User: An exposed tryptophan sits just ahead of the paired cysteines in my target, a TlpA disulfide reductase family protein from Dasania. I have a 90-residue helical minibinder designed against that site.

Target: MIIRLSLALLLAASLSACEQASNSAKTATANTDFSAYQGQWLFINYWASWCKPCIEEIPELNHFAQQQAGKAQVFAVNFDGLQGAALQQQAQKFAINYHVLEQDPAPSLNHAIPIALPTTYVYNPQGKLHKTLLGPQTIASLQAAMQ

Starting binder: DYYDLSEDEAYELFYKNNMKKLDKLEKSDPEAYEENLIERLLQVFEIFEMYENGESDSYAPQLYILFKFLDAVKEKKPEILEKVEEIRNQ

Here is the predicted structure of the unmutated complex.
């Protein structure tokens, strides 16, 4: 009876090794650790699926993130607190191609919970809050925020 | 949940959840709560200015909740509203 409990522990150890190699570029959300992006601009965009202007700006954010790869990083924060498969399904539905965070980084980055959507917090390469962008943005306004 | 709600109902629920987060912050970290209120009020006034200047109508469905927030701060923490007015006049 006692010997059968020890086999379950050995099976759990083999599963953890397979997940370290997956899609880290699109899912840097697991631990709101931005140290990998030190020296880059951070754009923290708050959105929700029911927020029409949030959805309308997604193509501009996608294009900006692609154009500025290596200089700036864009992160989506779902205000409704969606996580896991539900979050990924919504991000895929609306074609979000930048980083999707599962946790609100506000406690770690020290900005206010936004009062309106969409809102984008811009952090400079030194990790300080540089600008708060209110409302839907364009590639031009996103670029201008790095001045 | 938001998925079956009208746009107006979704913004009402958004405001309610926003205020719940703020109430929790007041209990756990009063200093961060005050900083949050100041930053949110600055955002509200900036949105009002954008709307008045014709810069965007994307916040039109949300103006109602911004007035509710402003009224709530005026009633509960009028001294913080005064601090924000001083900041805006610098």
């Amino acid at each position: 009876m006692i010997i059968r409990l020890s086999l379950a522990l050995l099976l759990a150890a083999s599963l953890s090794a397979c997940e370290q190699a997956s899609n880290s570029a699109k899912t840097a959300t697991a631990n709101t650790d931005f140290s990998a992006y030190q020296g880059q601009w951070l754009f923290i965009n708050y959105w929700a699926s029911w927020c029409k202007p949030c959805i309308e700006e997604i193509p501009e954010l996608n294009h900006f993130a692609q154009q500025q790869a290596g200089k700036a990083q864009v992160f989506a924060v779902n205000f409704d607190g969606l996580q896991g498969a539900a979050l990924q399904q919504q991000a895929q539905k609306f074609a979000i191609n930048y980083h999707v965070l599962e946790q609100d980084p506000a406690p770690s980055l020290n900005h206010a919970i936004p009062i309106a959507l969409p809102t984008t917090y811009v952090y400079n390469p030194q990790g300080k809050l540089h600008k708060t962008l209110l409302g839907p943005q364009t590639i031009a306004s996103l670029q201008a925020a790095m001045q | 949940d938001y998925y079956d709600l009208s746009e107006d109902e979704a913004y009402e629920l958004f405001y309610k959840n926003n205020m719940k987060k703020l109430d929790k912050l007041e209990k756990s970290d009063p200093e961060a709560y005050e900083e949050n209120l100041i930053e949110r009020l600055l955002q509200v006034f900036e949105i009002f200015e954008m709307y008045e200047n014709g810069e965007s109508d994307s916040y039109a469905p949300q103006l109602y909740i911004l007035f509710k927030f402003l009224d709530a701060v005026k009633e509960k923490k009028p001294e913080i509203l005064e601090k924000v007015e001083e900041i805006r006049n610098q």

Expert: That is the target's Trp50. The site also includes its Phe79, a loop from His111 to Pro118, and strand residues such as Tyr121 and Leu134. All structures and binding effects here are computed, not measured, and would need experimental confirmation. I compare each design with the parent sequence, meaning the best binder so far.

User: The binder's Asn18, in helix 1, touches target Phe79 and hydrogen-bonds to the Pro114 backbone. Its Asn36, in helix 2, touches target Ala112 and bonds to the Ile113 backbone. Should Asn18 to Tyr with Asn36 to Thr keep, gain or lose binding?

Expert: It is likely to lose a great deal. Tyr18 lies against target Ile113 and Ile115, Thr36 makes no lasting contact, and both hydrogen bonds disappear. Their loss may explain the result, but neither mutation can be blamed alone.

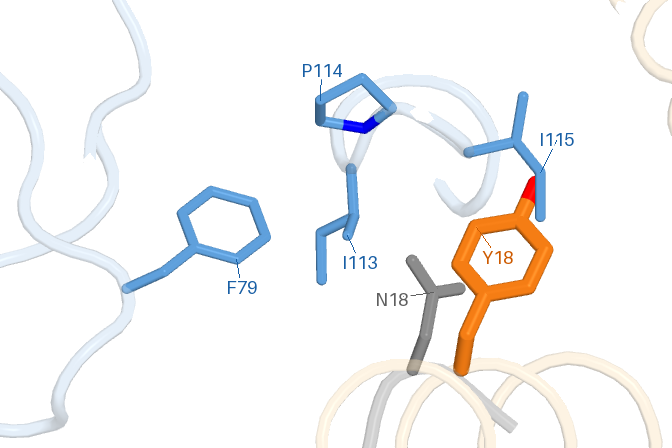
Asn18 to Tyr near target Phe79 and Ile113 to Ile115, with the old side chain gray, the new one orange and target residues blue. Each close-up shows one of several predicted models, with close polar atoms joined by dashes; some don't hold up in repeat predictions, and the text doesn't count them.

User: Binder Arg40, in helix 2, bonds to the target's Ile113 backbone and touches Ile113 and Ile115. Is Arg40 to Phe worth synthesizing for tighter binding?

Expert: No, it is predicted to bind far worse. Phe40 reaches target Ala112, Ile113 and Ile115, but its hydrogen bond is gone, as is the one from binder Glu39 to Ala112. The rigid ring may crowd this loop.

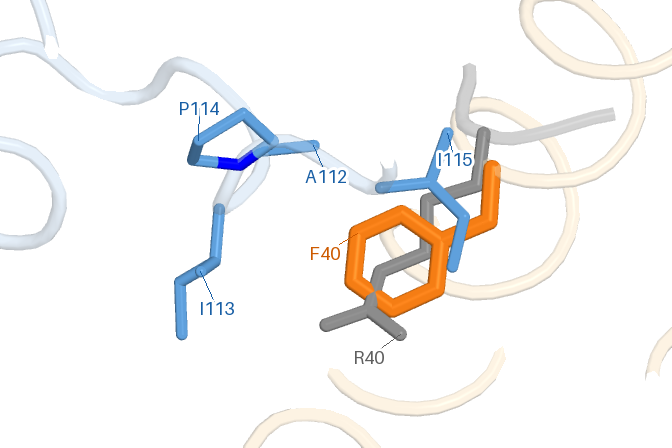
Arg40 to Phe beside target Ala112 to Ile115.

User: Binder Gln43, also in helix 2, hydrogen-bonds to target Tyr121 and touches Leu134. Would you expect Gln43 to Leu to destabilise the complex?

Expert: Yes, severe destabilisation is likely. Leu43 touches only target Thr132. Leucine cannot hydrogen-bond through its side chain, which probably leaves the Tyr121 hydroxyl without a partner.

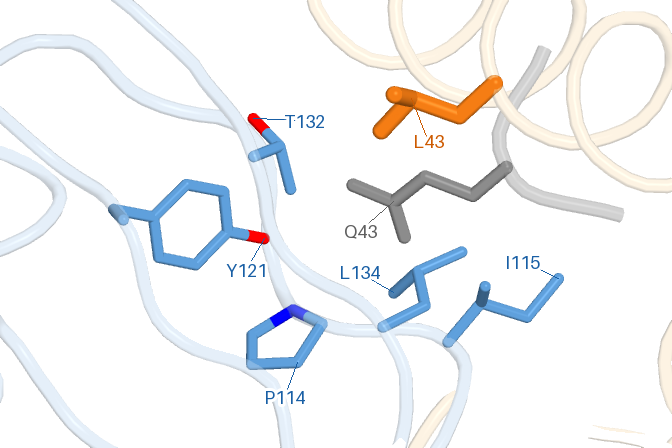
Gln43 to Leu with target Ile115, Tyr121, Thr132 and Leu134.

User: What is expected from Asn36 to Val alone, at the binder position that touches target Ala112 and bonds to Ile113?

Expert: It is predicted to lose binding. Val36 still touches Ala112 but has no amide to offer the Ile113 backbone, suggesting that nonpolar contact cannot replace that bond.

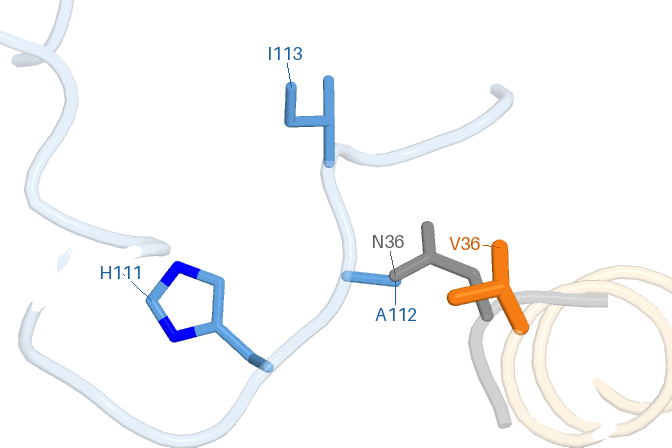
Asn36 to Val beside target His111 to Ile113.

User: Binder Phe14, in helix 1, nestles among target Trp50, Phe79, Ile115, Ala116 and Leu117. Is Phe14 to Ile worth making?

Expert: No, it is expected to bind much worse. Ile14 keeps Trp50, Phe79 and Leu117 but no longer reaches Ile115 or Ala116. The smaller, branched side chain seems unable to span this hydrophobic hollow.

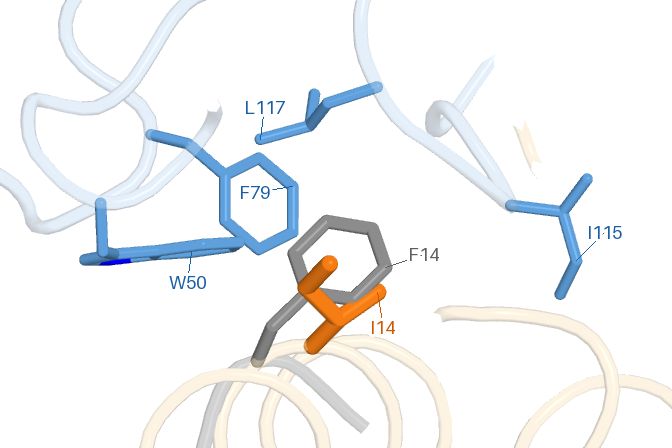
Phe14 to Ile among target Trp50, Phe79, Ile115 and Leu117, with the old binder overlaid on the new pose.

User: Binder Tyr2, in the opening loop, rests on target Trp50 and Asp80, while Phe69, in helix 3, meets target Ile115. Would Tyr2 to Val with Phe69 to Val destabilise the complex?

Expert: Yes, the predicted penalty is large. The binder cannot be placed reliably, so the new contacts are unknown. Shrinking both rings plausibly removes useful surface, though their shares cannot be separated.

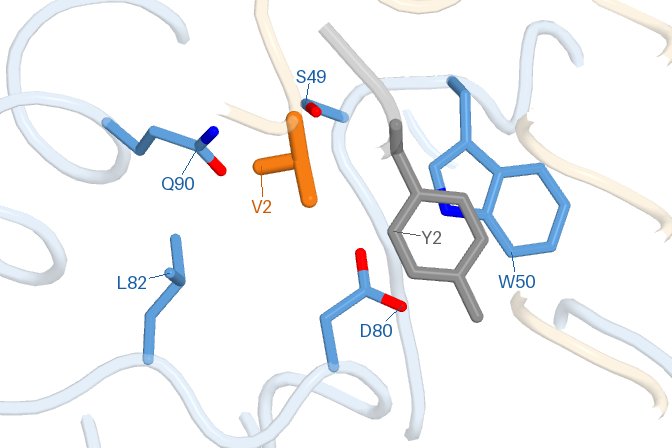
Tyr2 to Val near target Trp50, Asp80 and Leu82.

User: Binder Lys24, in helix 1, and Leu42, in helix 2, make no lasting contact with the target. How should binding respond to Lys24 to Glu with Leu42 to Glu?

Expert: A gain is likely, so this design becomes the parent sequence. Neither glutamate engages the target, but binder Gln43 now touches target Ile115 and bonds to its backbone. The effect may be indirect, through charge or helix positioning, and cannot be assigned to either mutation.

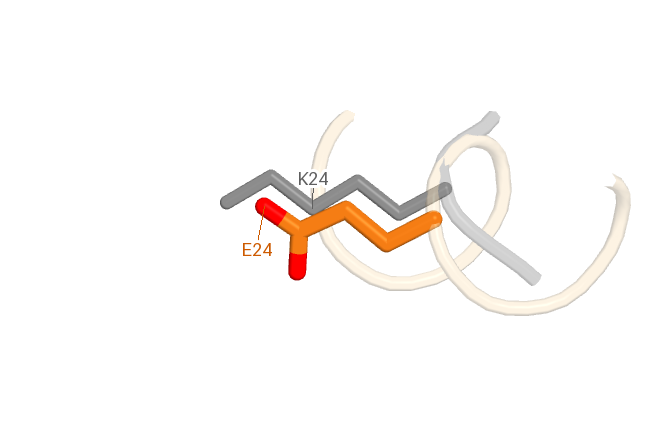
Lys24 to Glu, with no target residue near enough to show.

User: Binder Asn36 still touches target Ala112 and bonds to Ile113. Is Asn36 to Gln worth synthesizing?

Expert: No, it is predicted to bind worse. Gln36 keeps Ala112 but misses the Ile113 bond, and binder Gln43 lets go of target Ile115. An amide apparently needs the right reach to serve here.

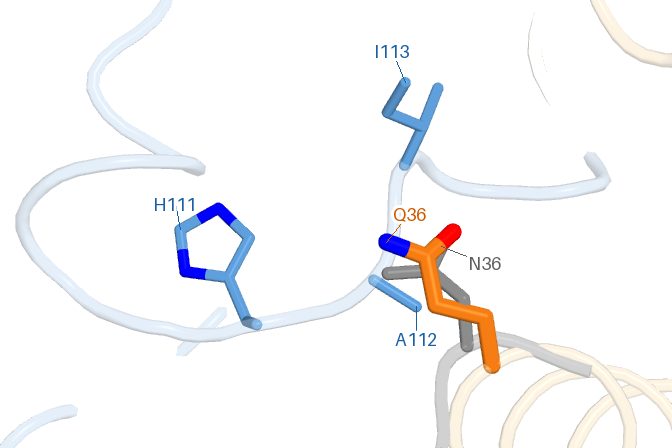
Asn36 to Gln beside target His111 to Ile113.

User: In this parent sequence, Arg40 contacts the target only through its bond to the Ile113 backbone. Would Arg40 to Leu destabilise the complex?

Expert: No, the complex is likely stabilised, and the mutation joins the parent sequence. Leu40 gives up the bond and settles against target Ala112, Pro114 and Ile115, while binder Gln43 shifts from Ile115 toward Thr132. Phenylalanine also lost that bond, in an earlier parent, so the difference is probably shape: leucine is compact enough to fit.

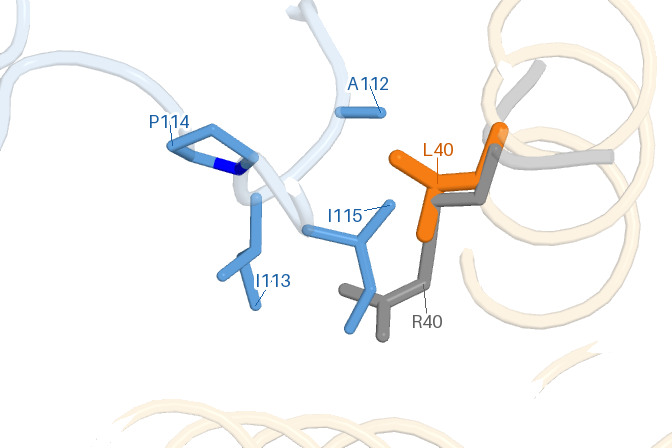
Arg40 to Leu beside target Ala112 to Ile115.

User: Binder Met19, in helix 1, has no persistent target contact. What is the expectation for Met19 to Phe?

Expert: It is expected to lose binding. Phe19 stays off the target too, yet binder Tyr2 leaves target Trp50 and Asp80 for Lys52, Pro53 and Leu117, and binder Ala10 loses Trp50. The ring may disturb the binder's own packing, though direct contacts offer no explanation.

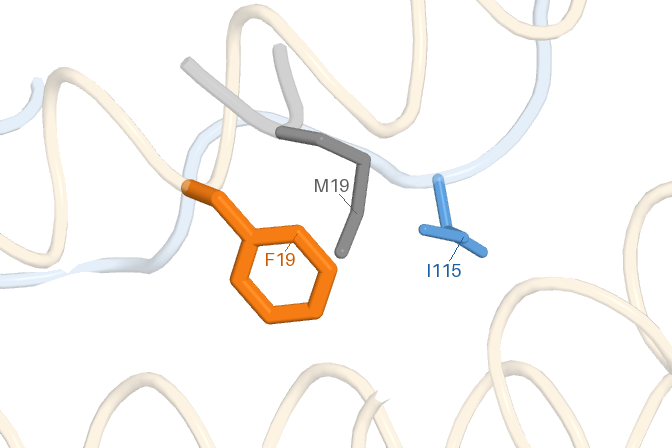
Met19 to Phe with target Ile115.

User: Binder Asn18 now touches target Ile113 and bonds to the Pro114 backbone. Is Asn18 to Gln worth making?

Expert: Yes, tighter binding is predicted, and this becomes the parent sequence. Gln18 keeps both interactions and also reaches target Phe79. Its extra methylene seems to add contact while preserving the bond that tyrosine lost.

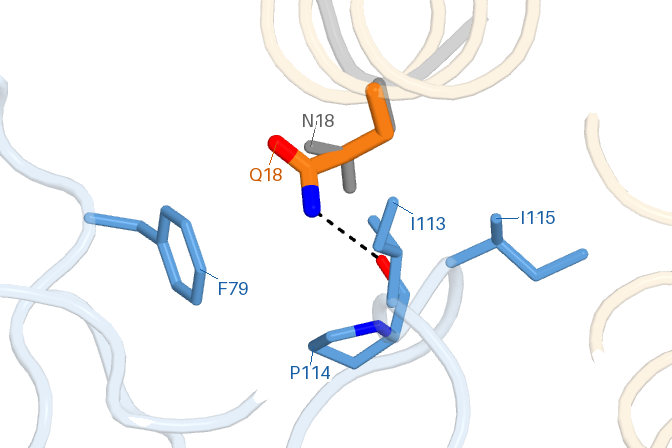
Asn18 to Gln near target Phe79 and Ile113 to Ile115.

User: Binder Tyr11, in helix 1, lies against target Trp50 and Cys51, and Asn36 retains its Ala112 contact and Ile113 bond. Would Tyr11 to Leu with Asn36 to Ile destabilise the complex?

Expert: Yes, it is likely destabilised. Leu11 touches only Trp50, and Ile36 only Ala112. Bonds from binder Glu39 to target Ala112 and from Gln43 to Tyr121 also vanish. The result fits the other Asn36 replacements, but Leu11 may contribute.

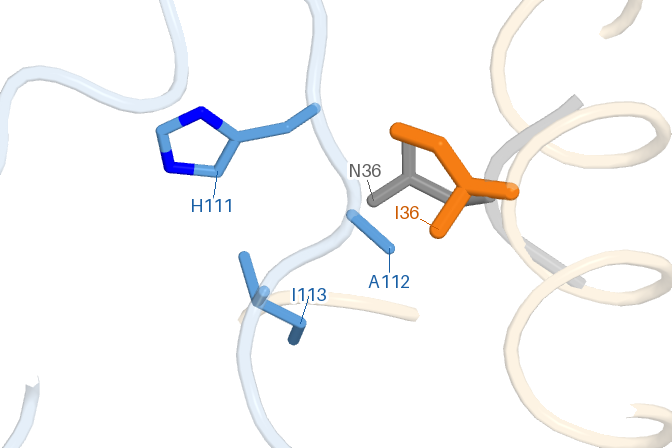
Asn36 to Ile beside target His111 to Ile113.

User: Binder Gln62, in helix 3, hydrogen-bonds to the target's Leu117 backbone. Should Gln62 to Tyr keep, gain or lose binding?

Expert: A loss is likely. Tyr62 finds no stable contact, and binder Leu66 slips off target Ile115. The ring probably cannot place a donor where the amide did.

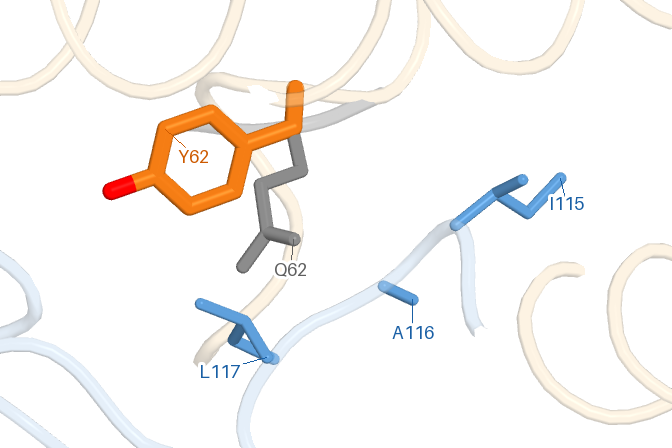
Gln62 to Tyr near target Ile115 to Leu117.

User: Binder Leu25, in helix 1, only grazes target Ile113, and Gln62 has its Leu117 bond. Is Leu25 to Ser with Gln62 to Leu worth synthesizing?

Expert: No, far weaker binding is predicted. Ser25 loses touch with the target, Leu62 merely brushes target Ala116, Leu117 and Gly135, and binder Leu22 and Asn36 release Ile113. Losing the Gln62 bond again is a plausible cause, though Ser25 could share responsibility.

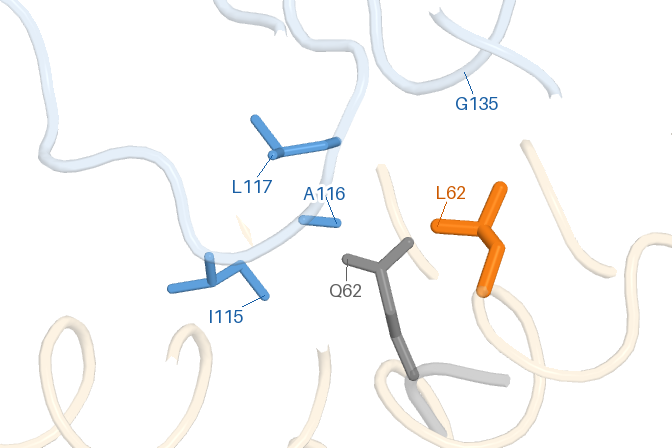
Gln62 to Leu near target Ile115 to Leu117 and Gly135.

User: Would you expect Tyr11 to Phe, at the binder position touching target Trp50 and Cys51, to destabilise the complex?

Expert: No, stability likely stays about the same, and the parent sequence keeps tyrosine. Phe11 makes the same contacts, so the hydroxyl appears dispensable.

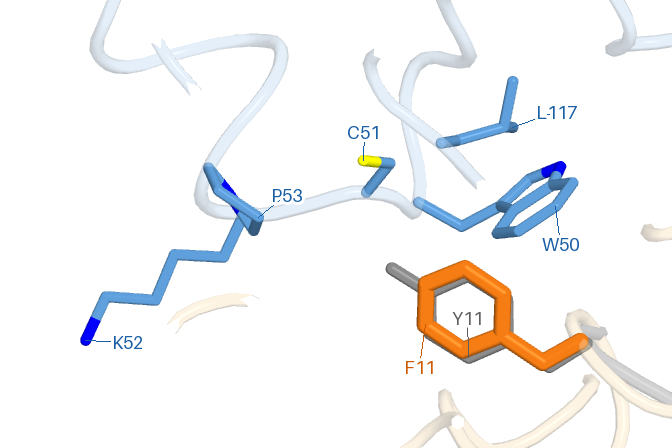
Tyr11 to Phe near target Trp50 to Pro53 and Leu117.

User: Binder Tyr2 rests on target Trp50 and Asp80. What is expected of Tyr2 to Trp?

Expert: It is predicted to keep about the same binding, so the parent sequence stands. Trp2 touches the same residues, and its larger ring seems to find nothing extra.

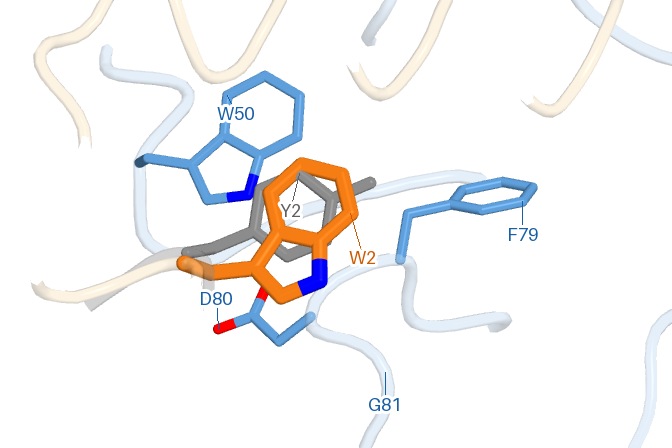
Tyr2 to Trp near target Trp50 and Phe79 to Gly81.

User: Which design comes out best, and what does this target want?

Expert: The best carries Asn18 to Gln, Lys24 to Glu, Arg40 to Leu and Leu42 to Glu. It is predicted to bind far better than the starting binder, with a confidently modelled interface.

Final binder: DYYDLSEDEAYELFYKNQMKKLDELEKSDPEAYEENLIELLEQVFEIFEMYENGESDSYAPQLYILFKFLDAVKEKKPEILEKVEEIRNQ

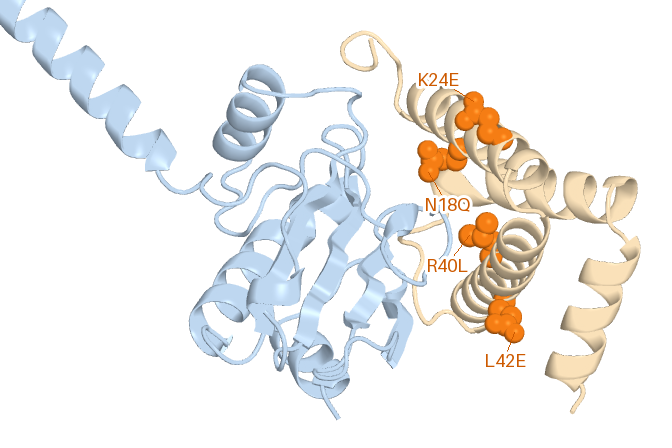
The final complex, with the target pale blue, the binder pale orange and side chains that differ from the start as orange spheres.

The predictions favor aromatic cover around the target's Trp50, above all from binder Phe14. Binder position 11 accepts Tyr or Phe, and position 2 Tyr or Trp. Along the target's loop, they favor compact Leu40 and amides of the right length: Gln18 for the Pro114 backbone, Asn36 for Ile113 and Gln62 for Leu117, with Gln43 reaching the target's Tyr121.

Binder Tyr59, spanning that loop and target Leu134 and Gly135, and Leu66 and Phe69, on target Ile115, also line the interface, though their individual worth is untested. Glu24 and Glu42 are favored as a pair. The predictions argue against trading those amides for hydrophobic side chains, shrinking Phe14, or putting a bulky ring at binder position 19, 40 or 62.